# Interface changes in a minibinder against a Comm domain-containing protein

The starting design was a 94-residue, three-helix minibinder that lay across the strands and C-terminal helix of a Comm domain-containing protein from Anaeramoeba flamelloides.

Target sequence: MSIPLLSLLKAPSPKYITGLIDQFFFARLEASSISNKSQIIKELEINEPKFYELQVSVYDLINDSLYYNLKSPEKIEKQLFPQKFHGKLRSLLSKHISTSLEKWNKLCKSKYLTLPKLISFDWRVDVKSASDLTSTLSAPVVLLEMKVQEPPEFVGLMPKIKTVNVELTKERLQTMLDGLVRINEQLLSVSNK

Starting design: GESYYELVSKIANLAFDIQDLAEKLIEKYEKLLEDSDDDDDEEAEEFLIEVEIISAYLIAFAEKYPKDPDASFDEAYEEAKKKVLKAFRRRRRR

The predicted pose of the binder on its target:
């Protein structure tokens, strides 16, 4: 994913490049859009598809930086960039990453808890069919449907909605309730220290 | 005893209440972390990780329980804990 990074060579200054990396970092952190996209497209002399390619490449670079947590610019150059990558750009990016990494780690720690979100909780009560050869009655069950929103993987992607379907007897409903009560008690305990 | 409707209504209400409380706690402590010095960051981080584990447990329990009716509260919690801590270490790897 290093070829889209070459679009940064059209930037008016090294400070513009490092500022753009920082801007992409915060957009990644907050899962937000880039408010000055049109200006960036103009300054880098690219188009909208190339902008998104650049954004993905910068996000990959940031992800790899945080994953490997390499603090020296020399190690970052060797690990994160191909051998034949543009030398001045590699040095600029690697130095900026090395000086920013501690701050980035701190900010990620404070924002790390992007939770899946429960969107809906629906149910109905069903009775299973009895055999026509017996008068055996089935106990009712609850058919539960939960929809969970997961955080998007990249800025601009639609959030994924996952559907969970469960069939629960009365005994299992009580167990689920007891489990949720435990979760709530743990959460309240943490809030009270 | 309680009817099926009463039980499911309690479950639904409690699930959303847990989610709301977790979100409020995260917002509160993220604001406190922004205002605190670096010495408090480690304790605030540990608190936020614990809240994420508890919240991920809710989802993991809901997903795991119907496929394995013998699954216990403790088993689902430990699975959520593993996933959260592994993801967190991957992001912080040193």
């Amino acid at each position: 994913m290093s070829i889209p990074l070459l679009s940064l060579l059209k930037a008016p200054s090294p400070k513009y490049i490092t500022g753009l990396i920082d801007q992409f970092f915060f957009a990644r952190l907050e899962a937000s859009s880039i408010s000055n996209k049109s200006q960036i497209i103009k300054e880098l002399e690219i188009n909208e598809p190339k902008f998104y390619e650049l954004q993905v490449s910068v996000y990959d670079l940031i992800n790899d930086s945080l994953y490997y947590n390499l603090k020296s610019p020399e190690k970052i150059e060797k690990q994160l960039f191909p051998q034949k990558f543009h030398g001045k750009l590699r040095s600029l990016l690697s130095k900026h990453i090395s000086t920013s990494l501690e701050k980035w780690n701190k900010l990620c720690k404070s924002k790390y808890l992007t939770l899946p979100k429960l969107i809906s909780f629906d149910w109905r009560v069903d009775v299973k069919s009895a055999s026509d050869l017996t008068s055996t009655l089935s106990a009712p069950v609850v058919l539960l449907e939960m929809k969970v929103q997961e955080p998007p993987e990249f800025v601009g992607l639609m959030p994924k909605i996952k559907t969970v379907n469960v069939e629960l007897t009365k005994e299992r409903l009580q167990t689920m309730l007891d489990g949720l009560v435990r979760i709530n008690e743990q959460l309240l305990s943490v809030s009270n220290k | 005893g309680e009817s099926y409707y009463e039980l499911v209504s309690k479950i639904a209400n409690l699930a959303f209440d847990i989610q709301d409380l977790a979100e409020k706690l995260i917002e509160k402590y993220e604001k406190l972390l922004e205002d605190s010095d670096d010495d408090d960051d480690e304790e605030a981080e540990e608190f936020l990780i614990e809240v994420e584990i508890i919240s991920a447990y809710l989802i993991a329990f809901a997903e795991k329980y119907p496929k394995d009716p013998d699954a216990s509260f403790d088993e689902a919690y430990e699975e959520a804990k593993k996933k959260v801590l592994k993801a967190f270490r991957r992001r912080r790897r040193r």

All structures and binding changes were computed predictions, not measurements. Below, positions up to 94 belong to the binder and higher numbers to the target.

Binder helix 1 set Val8, Ile11 and Phe16 against a hydrophobic surface that included target Phe121, Trp123 and Leu173, and followed the target helix with Leu14, Ile18 and Leu21. Helix 2 ran back from target Val190 to Arg172. Each variant was made from the template, the best design up to that point.

## The strand face and interface margins

Alanine in place of Val8 left predicted binding about the same. The smaller side chain kept target Trp123 but lost Val142 and Leu173, with no evident cost. Valine was retained.

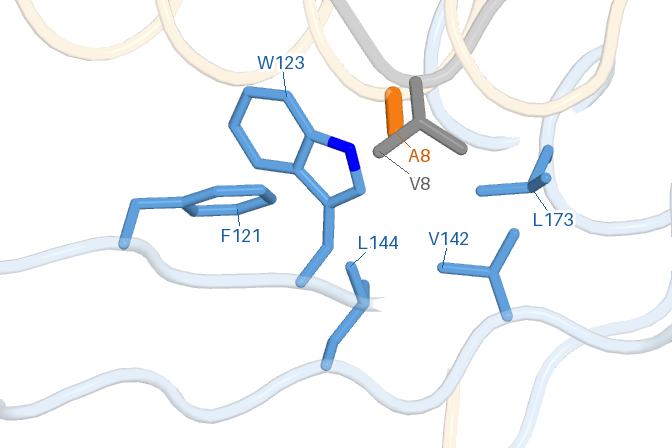
Alanine in place of Val8 near target Trp123, Val142 and Leu173, with the old side chain gray, the new one orange and target residues blue. The close-ups each come from a single predicted structure, whose polar contacts are dashed; the text goes by what most predictions agree on, which may be fewer bonds.

Leucine in place of Ile59 had a neutral predicted effect and was not kept. Both isomers rested against target Val148, suggesting that their branching mattered little here.

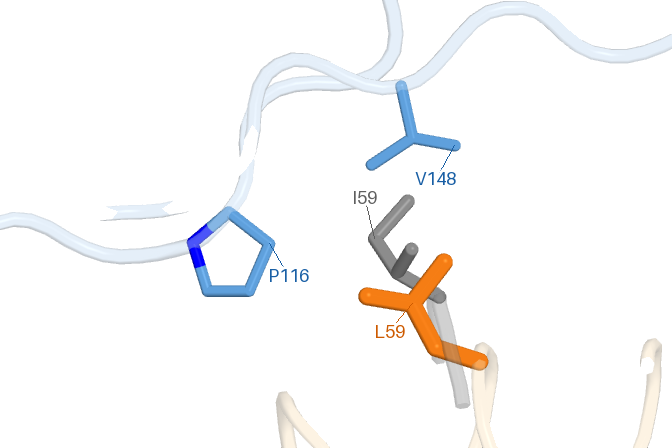
Leucine in place of Ile59, beside target Pro116 and Val148.

With tryptophan in place of Tyr4 and tyrosines in place of Leu14 and Val51, computed binding went down, and the template stood. Trp4 and Tyr14 reached more target residues, but the Tyr4 hydrogen bond to the Pro140 backbone disappeared, and position 51 left Leu187. Added aromatic bulk brought no net benefit, although no single change could be blamed.

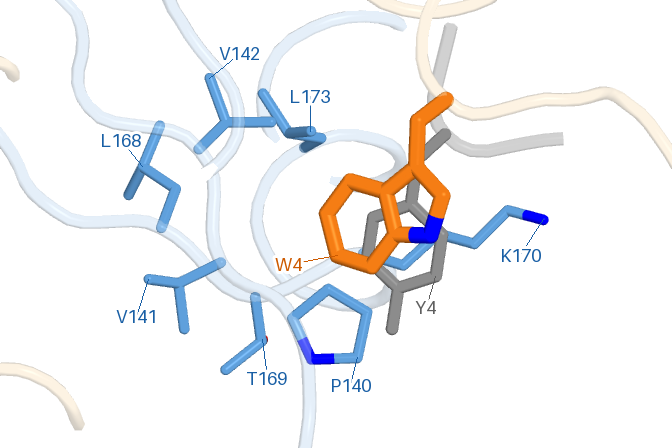
Tryptophan in place of Tyr4, near target Pro140, Val142 and Lys170.

Leucine in place of Tyr4 did not appreciably alter predicted affinity, so tyrosine stayed. Leucine still touched target Pro140 and Lys170 and exchanged Val142 for Val125. The lost hydrogen bond therefore seemed dispensable.

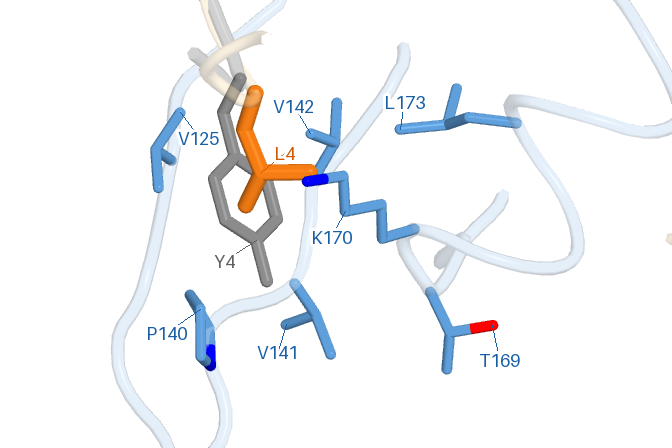
Leucine in place of Tyr4, near target Val125, Pro140 and Lys170.

A variant with tyrosine in place of Glu50, proline in place of Ile59 and lysine in place of Arg92 was predicted to bind much like the template, which was retained. Tyr50 only grazed the target, Pro59 added Pro116 to its Val148 contact, and position 92 no longer held a positive charge near Lys109. Proline's tendency to disrupt helices may have offset any gains.

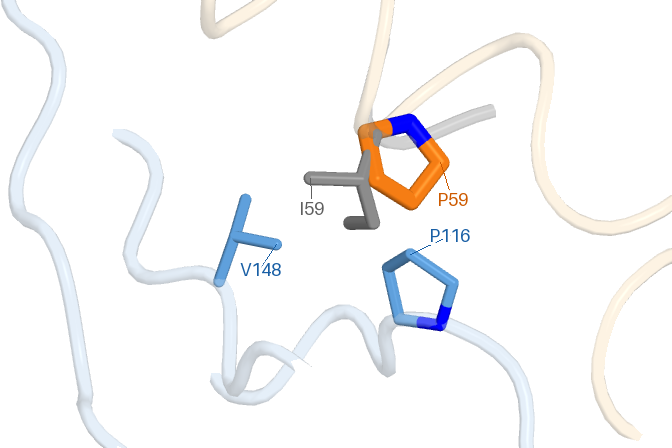
Proline in place of Ile59, beside target Pro116 and Val148.

Serine in place of Arg93 left computed binding level and was not adopted. Neither residue made a lasting contact with the target from the end of helix 3.

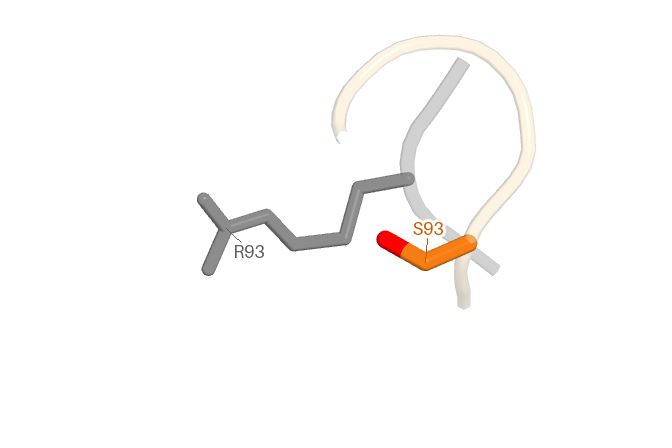
Serine in place of Arg93, with the old binder overlaid on the new pose and no target residue near enough to draw.

With alanine in place of Phe16, glutamate in place of Gln19 and arginine in place of Ile59, predicted affinity fell. Glu19 preserved the hydrogen bond to the target Leu118 backbone, but Ala16 gave up the ring's contacts with Leu118, Ser120 and Phe121. Arg59 left Val148, and the binder shifted. Lost hydrophobic cover on the strands was a plausible cause, and the changes were dropped.

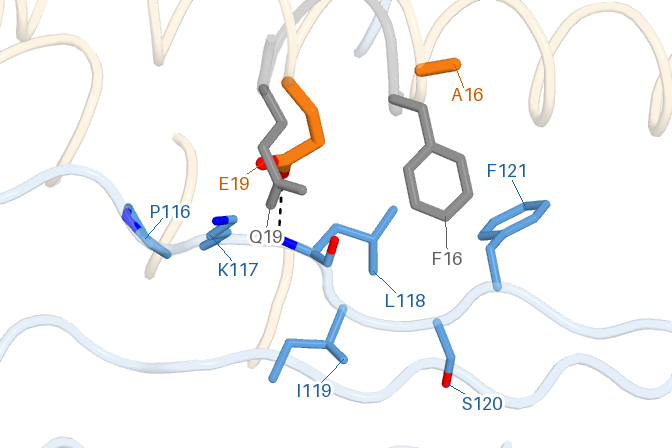
Glutamate in place of Gln19 and alanine in place of Phe16, along target Pro116 to Phe121.

Glutamine in place of Glu2, isoleucine in place of Tyr57 and phenylalanine in place of Ala87 together made little predicted difference. Position 2 kept its backbone hydrogen bond to target Lys170, position 57 stayed on Ile183, and Phe87 gained an aromatic neighbor in Tyr112. The starting design remained the template.

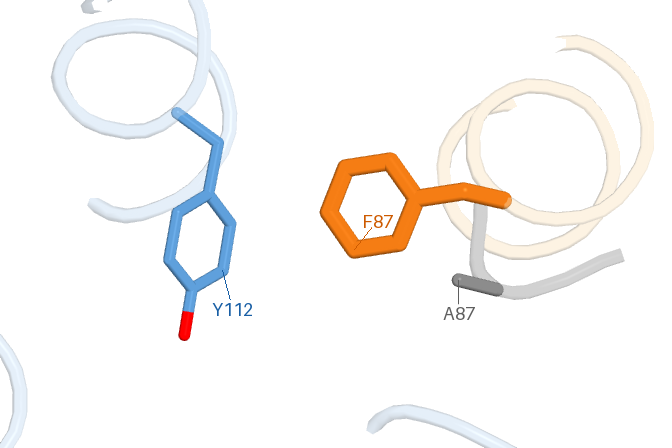
Phenylalanine in place of Ala87, beside target Tyr112.

## The target's C-terminal helix and adjoining surfaces

Lysine in place of Phe47 made predicted binding much stronger, and this variant became the template. Phenylalanine had touched target Val190, whereas lysine reached both Val190 and the terminal Lys193. The binder repositioned, bringing Val51 onto Val190, Ile59 onto Leu118 and Phe61 onto Gly179 while giving up some other contacts. Because two lysine side chains offer no charge attraction, this reseating of helix 2 may have been what helped.

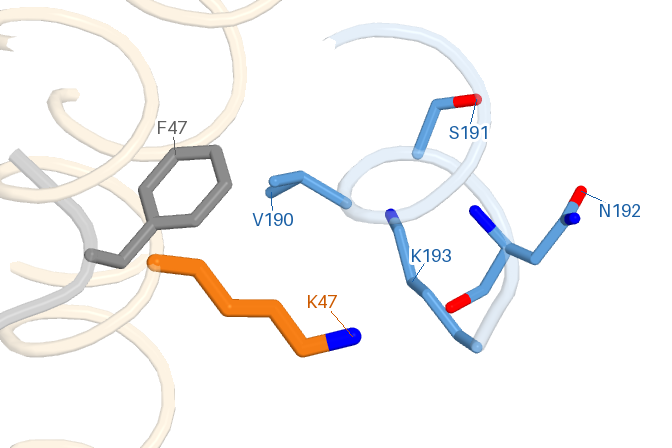
Lysine in place of Phe47, near target Val190 and Lys193.

The predicted effect of aspartates in place of Glu30 and Lys47, with arginine in place of Ala62, was negative, and none was kept. Asp30 scarcely reached target Lys109, while Asp47 formed a salt bridge with Lys193 but lost Val190. Arg62 added Leu118 to alanine's Met146 contact, placing a charge among hydrophobic residues. That mismatch, or the lost packing, could have outweighed the salt bridge.

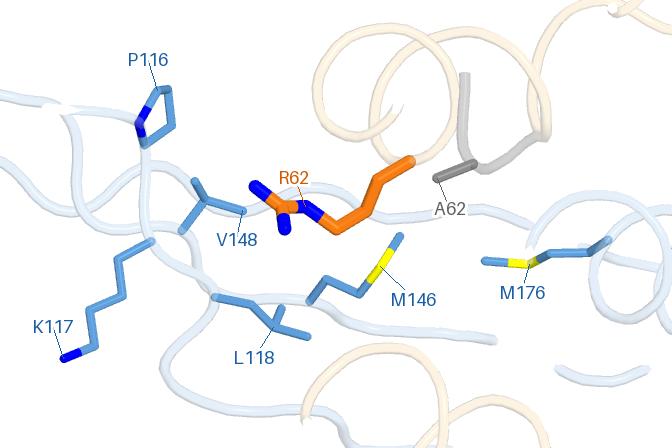
Arginine in place of Ala62, near target Leu118 and Met146.

With valine in place of Ile18, the design was predicted to bind worse, so isoleucine stayed. The shorter side chain retained target Asn184 but no longer reached Leu180 or Ile183, probably leaving that face of the helix less well packed.

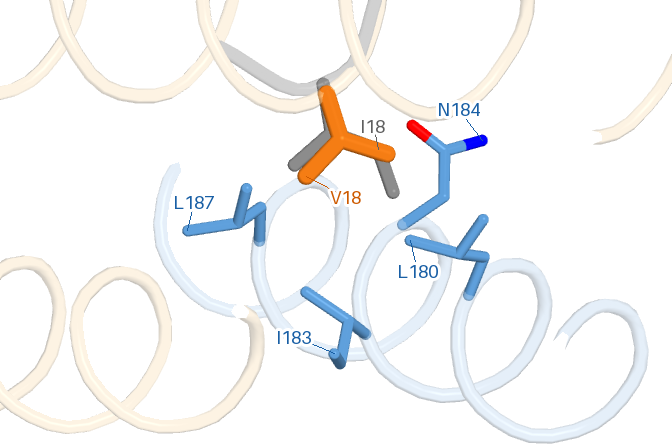
Valine in place of Ile18, facing target Leu180, Ile183 and Asn184.

Computed binding went down with arginine in place of Glu52, and the change was discarded. This helix 2 position moved from target Leu115 to Leu113, and Glu63, Pro66 and Pro69 lost contacts farther along the binder. The longer, oppositely charged residue may have disturbed the helix's placement.

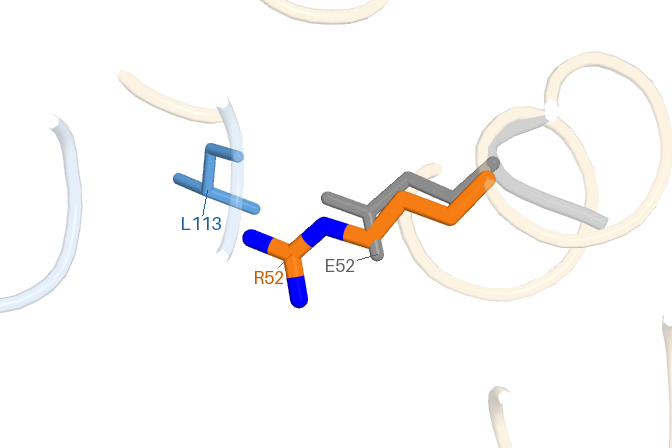
Arginine in place of Glu52 beside target Leu113, with the old binder overlaid on the new pose.

Leucine in place of Ile18 gave weaker predicted binding and was set aside. Like isoleucine, it touched target Leu180, Ile183 and Asn184, so the local contacts did not explain the decline.

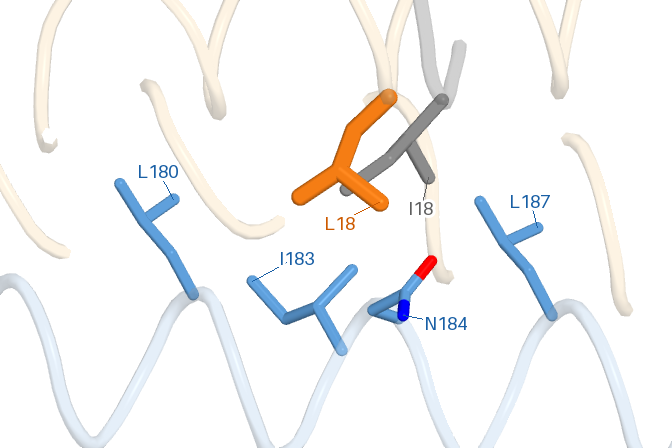
Leucine in place of Ile18, facing target Leu180, Ile183 and Asn184.

With threonine in place of Ile18, leucine in place of Ala62 and glutamine in place of Arg94, predicted affinity rose, and all three entered the template. Thr18 lost target Leu180 and Ile183, as valine had, but its hydroxyl allowed a hydrogen bond to Asn184. Leu62 extended beyond Met146 to Leu118 and Leu180, and binder Leu58 picked up Ile183. Gln94 only brushed Lys109. The new bond and fuller hydrophobic packing were both plausible contributors, but neither was tested alone.

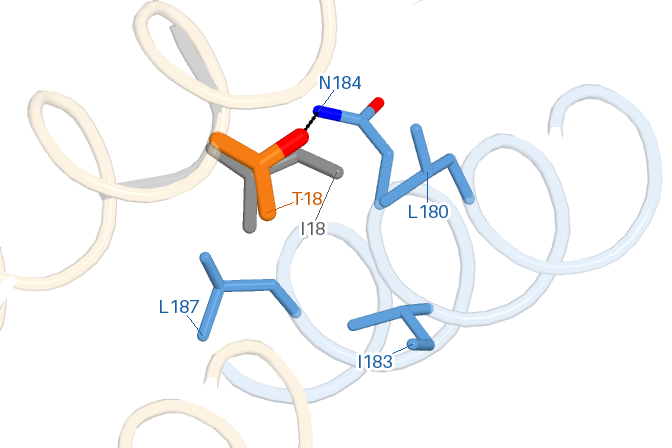
Threonine in place of Ile18, facing target Leu180, Ile183 and Asn184.

Aspartate in place of Glu50 left predicted affinity essentially unchanged and was not carried forward. It stayed against target Val190 and added a salt bridge to Lys193, perhaps worth little at a chain end open to water.

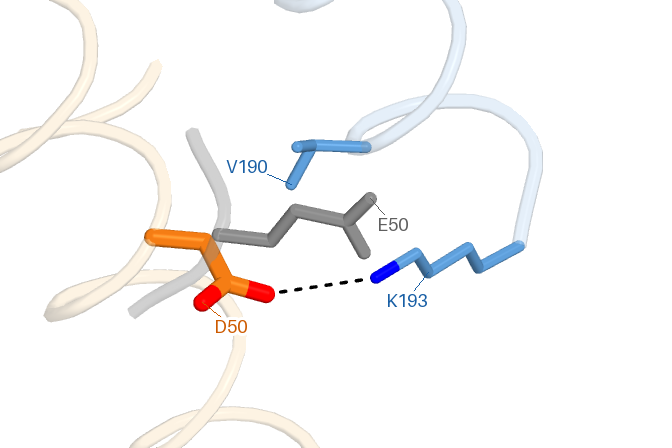
Aspartate in place of Glu50, near target Val190 and Lys193.

## The Leu115 loop and neighboring strand

Tyrosine in place of Ser55, glutamine in place of Tyr57 and phenylalanine in place of Tyr65 had no clear predicted effect, and the template stood. Tyr55 lay against target Leu115, which serine had only skimmed, and hydrogen-bonded to the Pro116 backbone. Gln57 kept Ile183, while Phe65 gained Leu168 but lost the backbone hydrogen bond to Arg172. Contacts lost by binder Glu52, Leu58 and Ile59 may have balanced the gains.

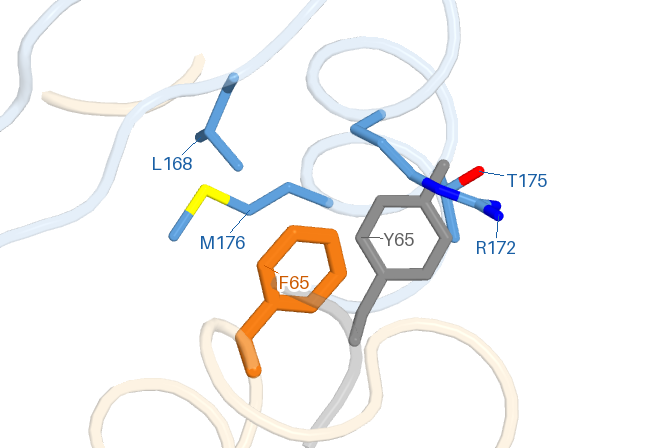
Phenylalanine in place of Tyr65, among target Leu168, Arg172, Thr175 and Met176.

With leucines in place of Glu2 and Ile26 and glutamine in place of Arg91, computed binding held steady, and none was adopted. The backbone bond from position 2 to target Lys170 persisted, Leu26 made fuller contact with Leu115, and position 91 remained marginal near Thr114. These peripheral sites appeared tolerant.

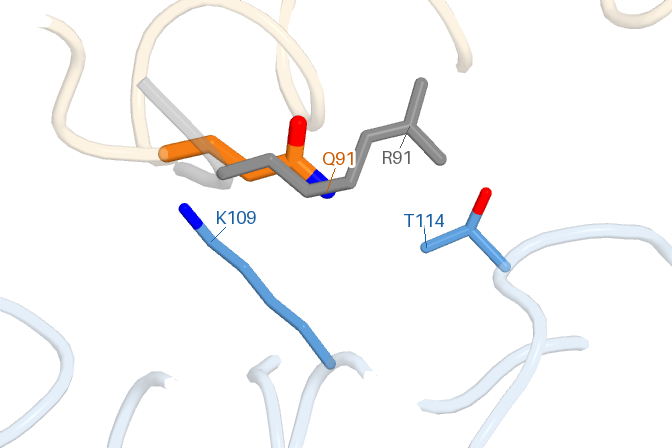
Glutamine in place of Arg91 near target Lys109 and Thr114, with the old binder overlaid on the new pose.

A variant carrying lysine in place of Glu2, tyrosine in place of Phe16 and asparagine in place of Leu62 was predicted to bind worse and was dropped. Lys2 lost the backbone bond to the like-charged target Lys170. Tyr16 lost Ile119 but hydrogen-bonded to the Phe121 backbone. Asn62 kept only Met146, consistent with a need for a hydrophobic residue there, though the other changes could have contributed.

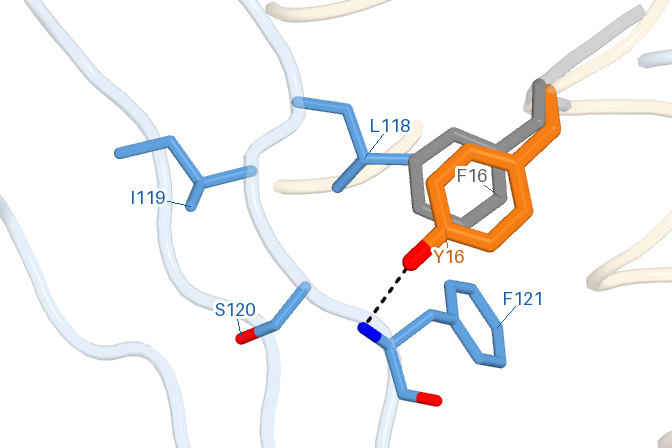
Tyrosine in place of Phe16, along target Leu118 to Phe121.

## The whole interface

The best design carried lysine in place of Phe47, threonine in place of Ile18, leucine in place of Ala62 and glutamine in place of Arg94. Its interface was modelled confidently, and it was predicted to bind far better than the starting design.

Final design: GESYYELVSKIANLAFDTQDLAEKLIEKYEKLLEDSDDDDDEEAEEKLIEVEIISAYLIAFLEKYPKDPDASFDEAYEEAKKKVLKAFRRRRRQ

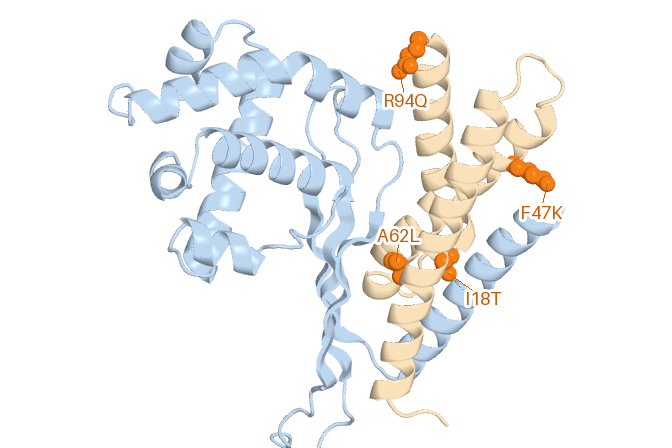
The final complex, with the target pale blue, the binder pale orange and side chains differing from the start as orange spheres.

The predictions favored a largely hydrophobic binder face, with Ile11, Leu14, Leu21, Val51 and Phe61 along the target helix and Phe16 and Ile59 on the strands. The clearest single preference was lysine at 47, beside target Val190 and Lys193. Threonine at 18, bonded to Asn184, and leucine at 62, between Leu118, Met146 and Leu180, were favored in a combination that also included Gln94.

The predictions disfavored valine or leucine at 18 and arginine at 52. Less certainly, since the changes came in groups, they argued against charged or polar residues at 62, aspartate at 47, tyrosine at 51, arginine at 59 and removal of the ring at 16. Positions 4 and 8 tolerated smaller hydrophobic residues, and extra salt bridges or aromatic contacts at the margins brought no predicted gain.